Side-chain substitutions in a minibinder against a TetR-family regulator

The target is a TetR-family transcriptional regulator from Bacteroidota, possibly a single domain of the full protein. Its site is mostly helical, with aromatic and aliphatic side chains set among acidic and polar ones.

Target sequence: MKVETKDRILAIGTQIIAQKGYNGIGIQEVLNQVGVPKGSFYHYFKSKEDFGLQVIQKYATDTLNYIESFLTQTQYSPLTRIFNLFSDVQNVYISNNFSEGCLLGNCSNELAGNNYTFSKILEQQFIKMRNIFLICLKEAEEQKEISSGKDLEQLADFIVNSWEGAILRTKVTKDLTPMKSFVAILKTQILI

Starting binder, 63 residues: QDSLDPSFYVIFLFRLIRRLLQIRRLRKKNGGDSGDDDDDDEKLKKAIEWAKIMMEVYFEQRQ

In silico complex, binder last:
């Protein structure tokens, strides 16, 4: 199957950004690995910034689809869906030896403080992620799996923020401890 | 660990594809044929195509 040149550039750039960060990537490095001339890059991307934004958007779309694939499984209760998600995603991070973390969290740490365009696109993606959890939490409240009266939007934000924090810390600990601690507290003390 | 470890994103994409295949299988068992089916099938197609691209790029870099 033929692979479009844009998609190859985007794929290689995504891997380099995941390993070295956005500021560590060179356009020439990407082009050398794809095997295309410099004009091909600027045919598809206005700038390095535009390229970085498209990487973030693609990664975020796949992340959203992954989260949705668990949280919309109505054969399971809402809380079971949430804990199935966190159980499955732990296996992803084990398989990568905790080396890369989450590209969205990594880009937020690297770029959002100094670049309004990146902070804007990243916040849009985090809000989309929060909203998927929010829908599931509303179902959990309706089915009485969690007590009524909680601020569910704030709780959904907490889940996303705390999970990203747990991922960040697994790069330090090189084990599941931060993730398991997050899940345990969420299960026994928060989603009750 | 460096050159032989699969990229996080590649591993992640395969798990996404696995999930979408499971959803499609369950949907077919239940006889569903709705607009949600078409949307999920498009997500699956795109995920497979993207995973192939990411895998090809990954192994080309490591040869």
């Amino acid at each position: 199957m033929k692979v479009e040149t844009k998609d190859r550039i985007l794929a290689i750039g995504t891997q380099i950004i995941a390993q070295k960060g956005y500021n560590g990537i060179g356009i020439q490095e990407v082009l050398n690995q794809v095997g295309v001339p410099k004009g091909s890059f600027y045919h598809y991307f206005k700038s390095k910034e535009d390229f970085g934004l498209q990487v973030i958007q693609k990664y975020a779309t796949d992340t959203l689809n992954y989260i949705e694939s668990f949280l919309t499984q109505t054969q399971y209760s809402p809380l079971t869906r949430i804990f199935n998600l966190f159980s499955d995603v732990q296996n992803v991070y084990i398989s990568n030896n905790f080396s890369e973390g989450c590209l969205l969290g990594n880009c937020s740490n690297e770029l959002a403080g100094n670049n309004y365009t990146f902070s804007k696109i990243l916040e849009q993606q985090f809000i989309k992620m929060r909203n998927i959890f929010l829908i599931c939490l509303k179902e959990a409240e309706e089915q009485k799996e969690i007590s009524s009266g909680k601020d569910l939007e704030q709780l959904a934000d907490f889940i996303v923020n705390s999970w990203e924090g747990a991922i960040l810390r697994t790069k330090v600990t090189k084990d599941l401890t931060p993730m398991k601690s997050f899940v345990a507290i969420l299960k026994t003390q928060i989603l009750i | 660990q460096d050159s032989l470890d699969p990229s996080f994103y590649v591993i992640f994409l395969f798990r996404l594809i696995r999930r979408l295949l499971q959803i499609r299988r369950l949907r077919k068992k239940n006889g569903g044929d709705s607009g949600d089916d078409d949307d999920d099938d498009e997500k699956l197609k795109k995920a497979i195509e993207w995973a192939k691209i990411m895998m090809e790029v990954y192994f080309e870099q490591r040869q």

The binder's first helix lies along target Y59, D62, Y66 and V92, and its second reaches the target's N-terminal helix around D7, A11 and Q15. All structures and outcomes here come from computation, and no affinity has been measured. Each design is built on and compared with the reference, the best binder up to that point.

Design 1. The predicted binding call for S7->N is no change. This binder loop residue only grazes target N96 and E100, and the longer asparagine adds just a glancing contact with target Q15. Neither polar side chain appears engaged enough to matter. The starting binder remains the reference.

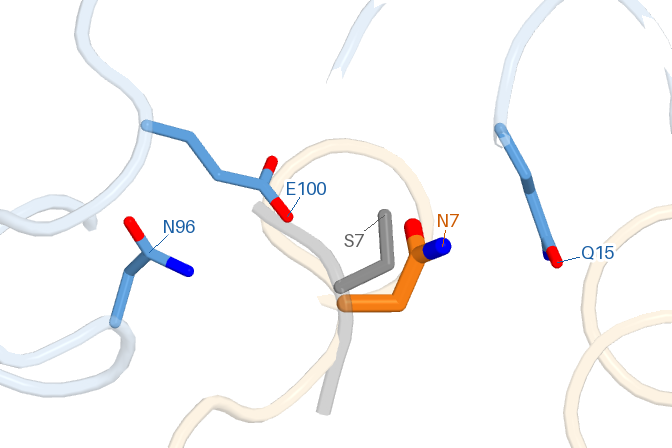
S7->N beside target Q15, N96 and E100, with the old side chain in gray, the new one in orange and target residues in blue. Throughout, dashed lines are the polar contacts of just the one model drawn; the text goes by what most predictions agree on, which may be fewer bonds.

Design 2. With Y58->K included, the binder is predicted to track the reference closely. The tyrosine, on the second helix, rests against target Q15, which the lysine hardly reaches. Elsewhere, binder Y9 gains a hydrogen bond to the backbone of target K58. The ring seems dispensable, but the substitution is not kept.

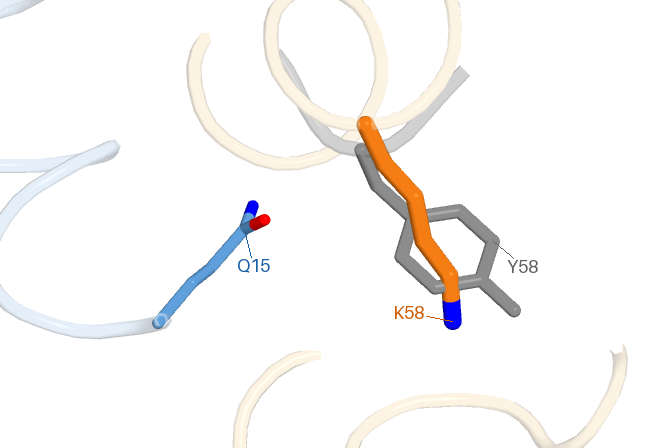
Y58->K beside target Q15.

Design 3. Following I11->S, F12->Y, R15->Q and E60->T, the target is predicted to be bound far worse than by the reference. In the reference, binder I11 lies against target V92, S95 and N96, and binder F12 against target D62, T63 and Y66. Binder R15 and E60 form salt bridges with target D88 and R8, respectively. The variant cannot be placed reliably on the target, so its contacts are unknown. Losing nonpolar surface and both charges is a plausible cause, though no single substitution can be blamed. All are discarded.

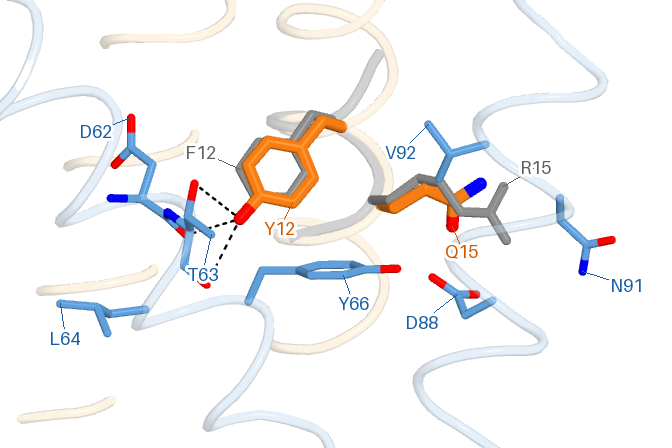
F12->Y and R15->Q among target D62, T63, Y66, D88 and V92.

Design 4. F8->Y in the binder is expected to leave affinity for the target intact. Near the start of the first helix, the phenylalanine nestles among target Y59, V92, Y93, N96 and E100. Tyrosine trades target Y59 for G101 and retains the backbone hydrogen bond to target E100. The added hydroxyl brings no evident benefit, and the reference stands.

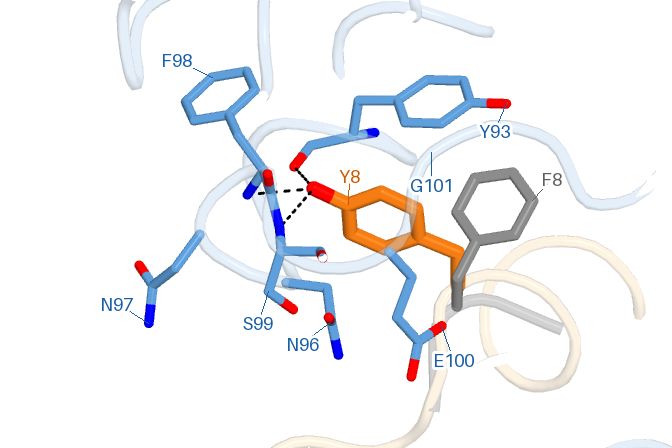
F8->Y beside target Y93 and the stretch from N96 to G101.

Design 5. There is reason to expect that F8->V makes binding to the target stronger. Valine gives up target Y59 and V92 but keeps Y93, N96 and E100, along with the backbone hydrogen bond. Lost contacts do not themselves explain a gain, but a compact side chain may fit this corner with less crowding than a ring. This design becomes the reference.

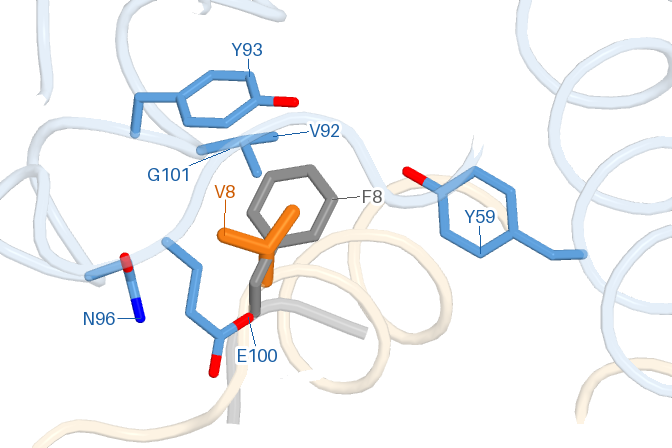
F8->V among target Y59, V92, Y93, N96 and E100.

Design 6. For Y58->N, the computed binding call is no change. In the current reference the tyrosine only brushes target Q15, and asparagine does the same. Together with the lysine result, this suggests a tolerant position at the rim of the interface. Binder Y58 stays.

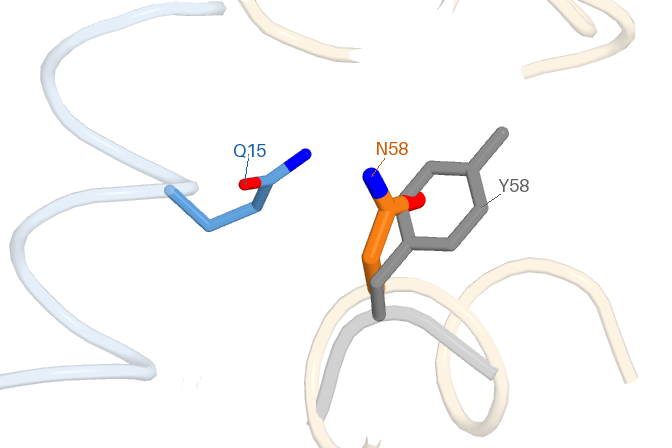
Y58->N beside target Q15.

Design 7. With F12->I included, the binder is predicted to outbind the reference. On the first helix, the phenylalanine meets target D62, T63 and Y66. Isoleucine keeps target Y66 and exchanges the two polar neighbors for V92, while binder R15 gains packing against target D88. The branched aliphatic side chain probably suits this nonpolar patch better. The new reference carries V8 and I12.

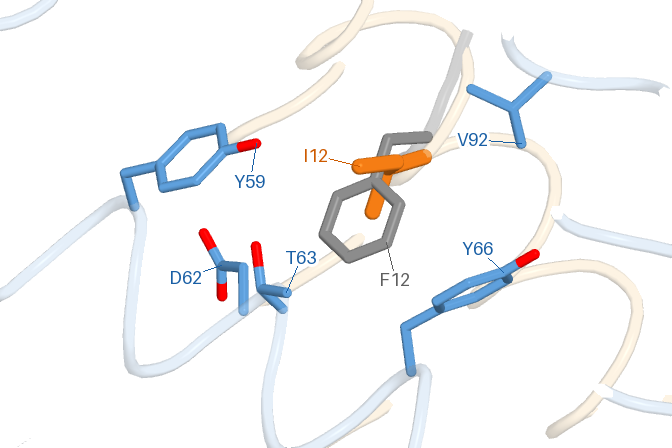
F12->I among target Y59, D62, T63, Y66 and V92.

Design 8. Following Q1->K, V8->L, W50->H and I53->V, modelled binding is worse than for the reference. Binder position 1 has no lasting contact either way. Leucine at position 8 reaches target V92, while binder I12 loses its hold on that residue. On the second helix, histidine gives up the tryptophan's contacts with target D7, L10 and A11, keeps K58 and hydrogen-bonds to D62. Binder V53 still touches target V3 and D7. Crowding by the leucine is one possible cause, but the effects cannot be separated. The set is dropped.

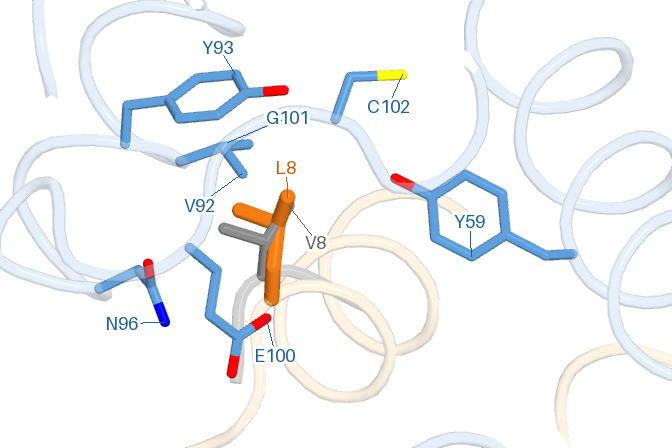
V8->L among target Y59, V92, Y93, N96 and E100.

Design 9. F14->L is expected to leave affinity about where it is. Although it sits on the binder's first helix, this position makes no persistent target contact with either side chain, which probably explains why the ring is not missed. The reference is unchanged.

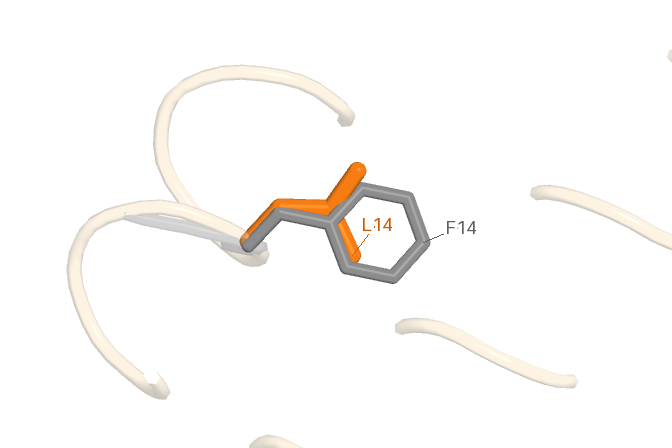
F14->L, with no target residue near enough to draw.

Design 10. There is reason to expect that R19->N, W50->H, I53->V and V57->I together make binding stronger. On the first helix, the arginine hydrogen-bonds to the backbone of target S69 and touches F70. The shorter asparagine hydrogen-bonds to S69 and lies against both, and nearby binder R18 gains a salt bridge with target D88. Binder H50 again trades broad packing for a hydrogen bond to target D62. Position 53 shifts from target V3 to R8 while keeping D7, and position 57 shifts from target A11 to R8 while keeping target I12. Since H50 and V53 also appear in the unfavorable design 8, they do not guarantee a gain, and the credit belongs to the combination. All four enter the reference.

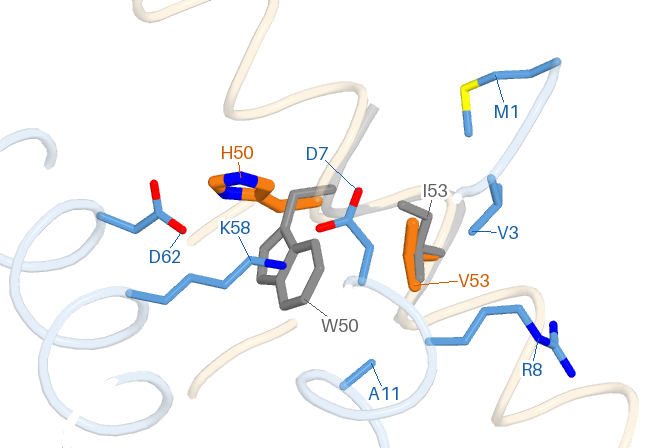
W50->H and I53->V among target V3, D7, R8, A11, K58 and D62.

Design 11. The predicted binding call for V8->F is a loss. The restored ring regains target Y59 and V92 but leaves N96, and binder D5 loses its packing against target N96 and N97 and its hydrogen bond to N97. Bulk here may push the preceding binder loop off the target, in keeping with design 5. Valine is retained.

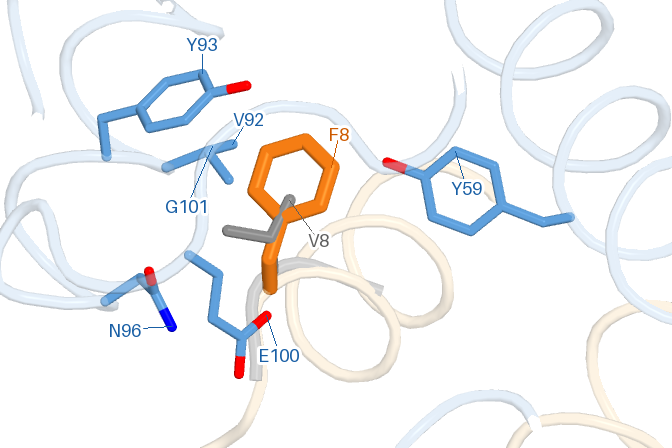
V8->F among target Y59, V92, Y93, N96 and E100.

Design 12. With D5->P in place, the binder is expected to bind much as the reference does. Proline preserves the loop's packing against target N96 and N97 but lacks the aspartate's hydrogen bond to N97. That bond may be worth little, or a stiffer loop may compensate. The reference keeps D5.

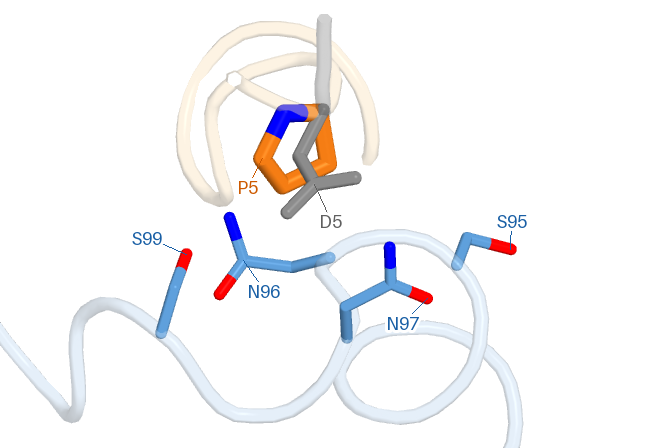
D5->P beside target S95, N96, N97 and S99.

Design 13. Following K46->R, the target is predicted to be bound about as well as by the reference. The substitution conserves positive charge on the second helix, and neither side chain engages the target steadily. It is not carried forward.

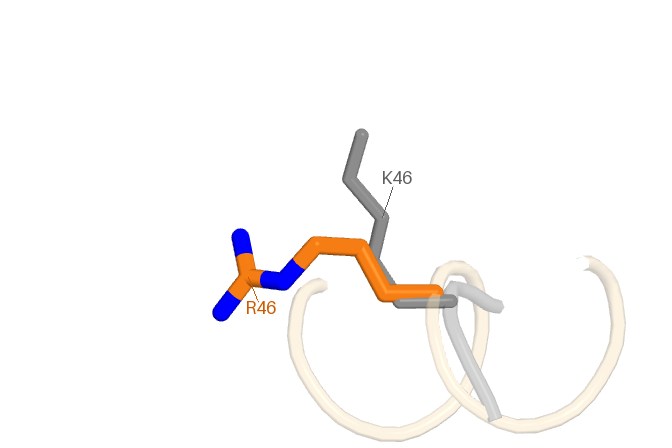
K46->R, with no target residue near enough to draw.

Design 14. I23->Q in the binder is expected to preserve affinity. Toward the end of the first helix, isoleucine leans on target S69, whereas glutamine hydrogen-bonds to Q75 in a target loop. The exchange of packing for a polar contact appears roughly even, and binder I23 stays.

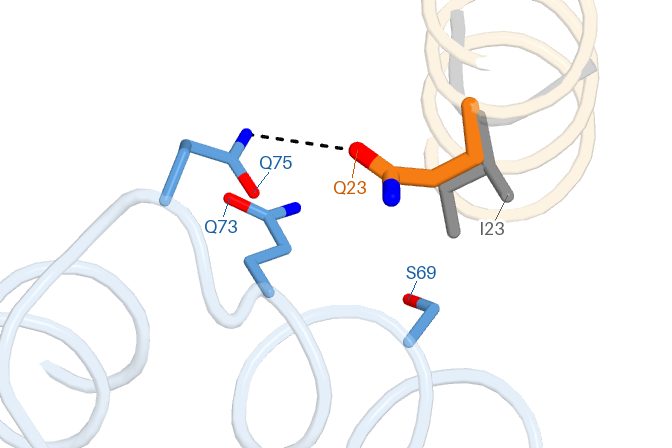
I23->Q beside target S69, Q73 and Q75.

Design 15. There is reason to expect that D5->Q, I12->Q, L16->H and N19->F together make binding far weaker. Binder Q5 hydrogen-bonds to target N97 and S99 but leaves N96. Binder Q12 adds a hydrogen bond to target T63 while remaining against Y66 and V92, and binder H16 keeps the leucine's neighbors, target N65 and Y66. Binder F19 retains target F70 but loses the hydrogen bond to S69, and the salt bridge from binder R18 to target D88 disappears. Burying polar groups against a nonpolar patch may cost more than the new hydrogen bonds return, though no substitution is tested alone. None is kept.

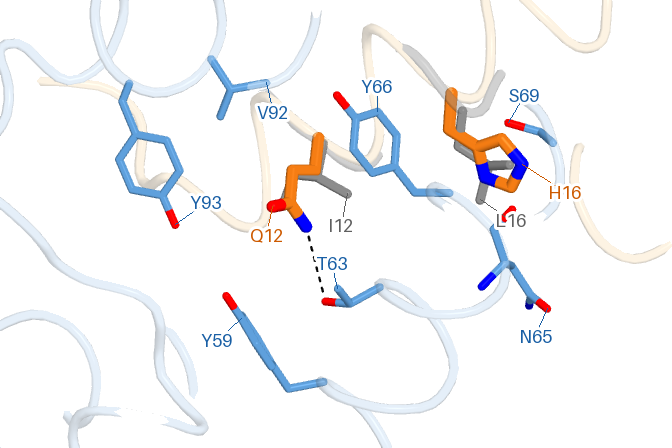
I12->Q and L16->H among target T63, N65, Y66, S69 and V92.

Design 16. The computed binding call for L13->K is a large loss. This first-helix leucine sits against target D62, and lysine keeps that contact and adds a salt bridge. However, binder I12 loses target V92, binder L16 loses target Y66, and binder K43 loses target N65. Accommodating the charge seems to disturb neighboring packing by more than the ion pair repays. Leucine stays.

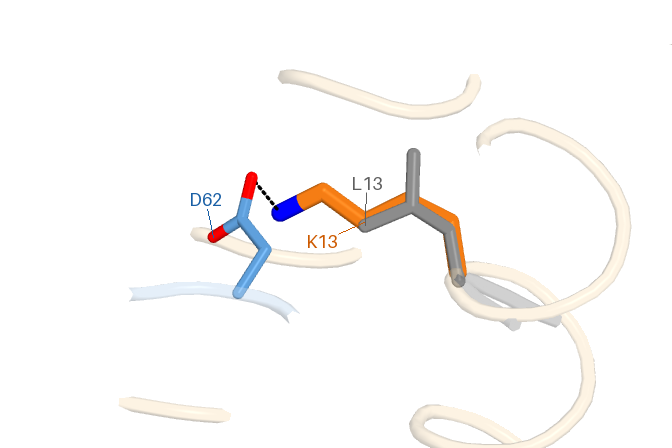
L13->K beside target D62.

The best binder overall is design 10, which carries F8->V, F12->I, R19->N, W50->H, I53->V and V57->I. It is predicted to bind far better than the starting binder, and its interface is modelled with confidence.

Final binder: QDSLDPSVYVIILFRLIRNLLQIRRLRKKNGGDSGDDDDDDEKLKKAIEHAKVMMEIYFEQRQ

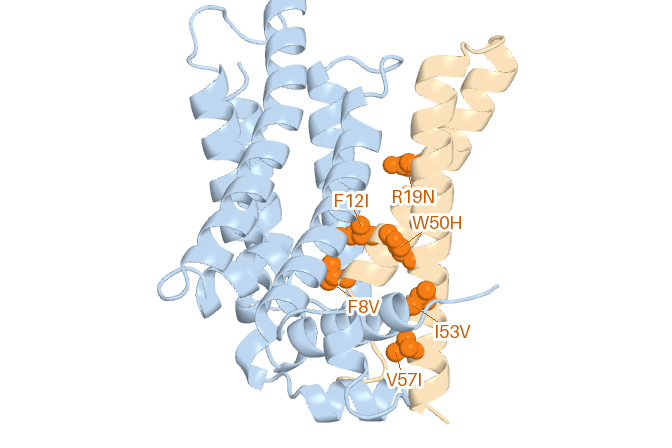
The whole final complex, with the target in pale blue, the binder in pale orange and side chains that differ from the start as orange spheres.

The predictions favor a first helix with a largely aliphatic face. Valine at binder position 8 fits beside target Y93, N96 and E100, and isoleucine at 12 covers target Y66 and V92. Single substitutions support both choices, as well as leucine over lysine at 13. Binder Y9, I11 and L16 extend this face. Around it, binder R15 and R18 pair with target D88, and binder N19 hydrogen-bonds to target S69. On the second helix, binder H50 hydrogen-bonds to target D62, binder V53, I57 and E60 gather around target R8, and binder K43 pairs with target E68. These further roles rest on modelled contacts or grouped substitutions, so they are less certain.

Binder positions 5, 7, 14, 23, 46 and 58 tolerate the replacements tried. The predictions favor avoiding aromatic rings at 8, phenylalanine at 12 and lysine at 13, as well as combinations that make the aliphatic face polar while removing the salt bridges around it.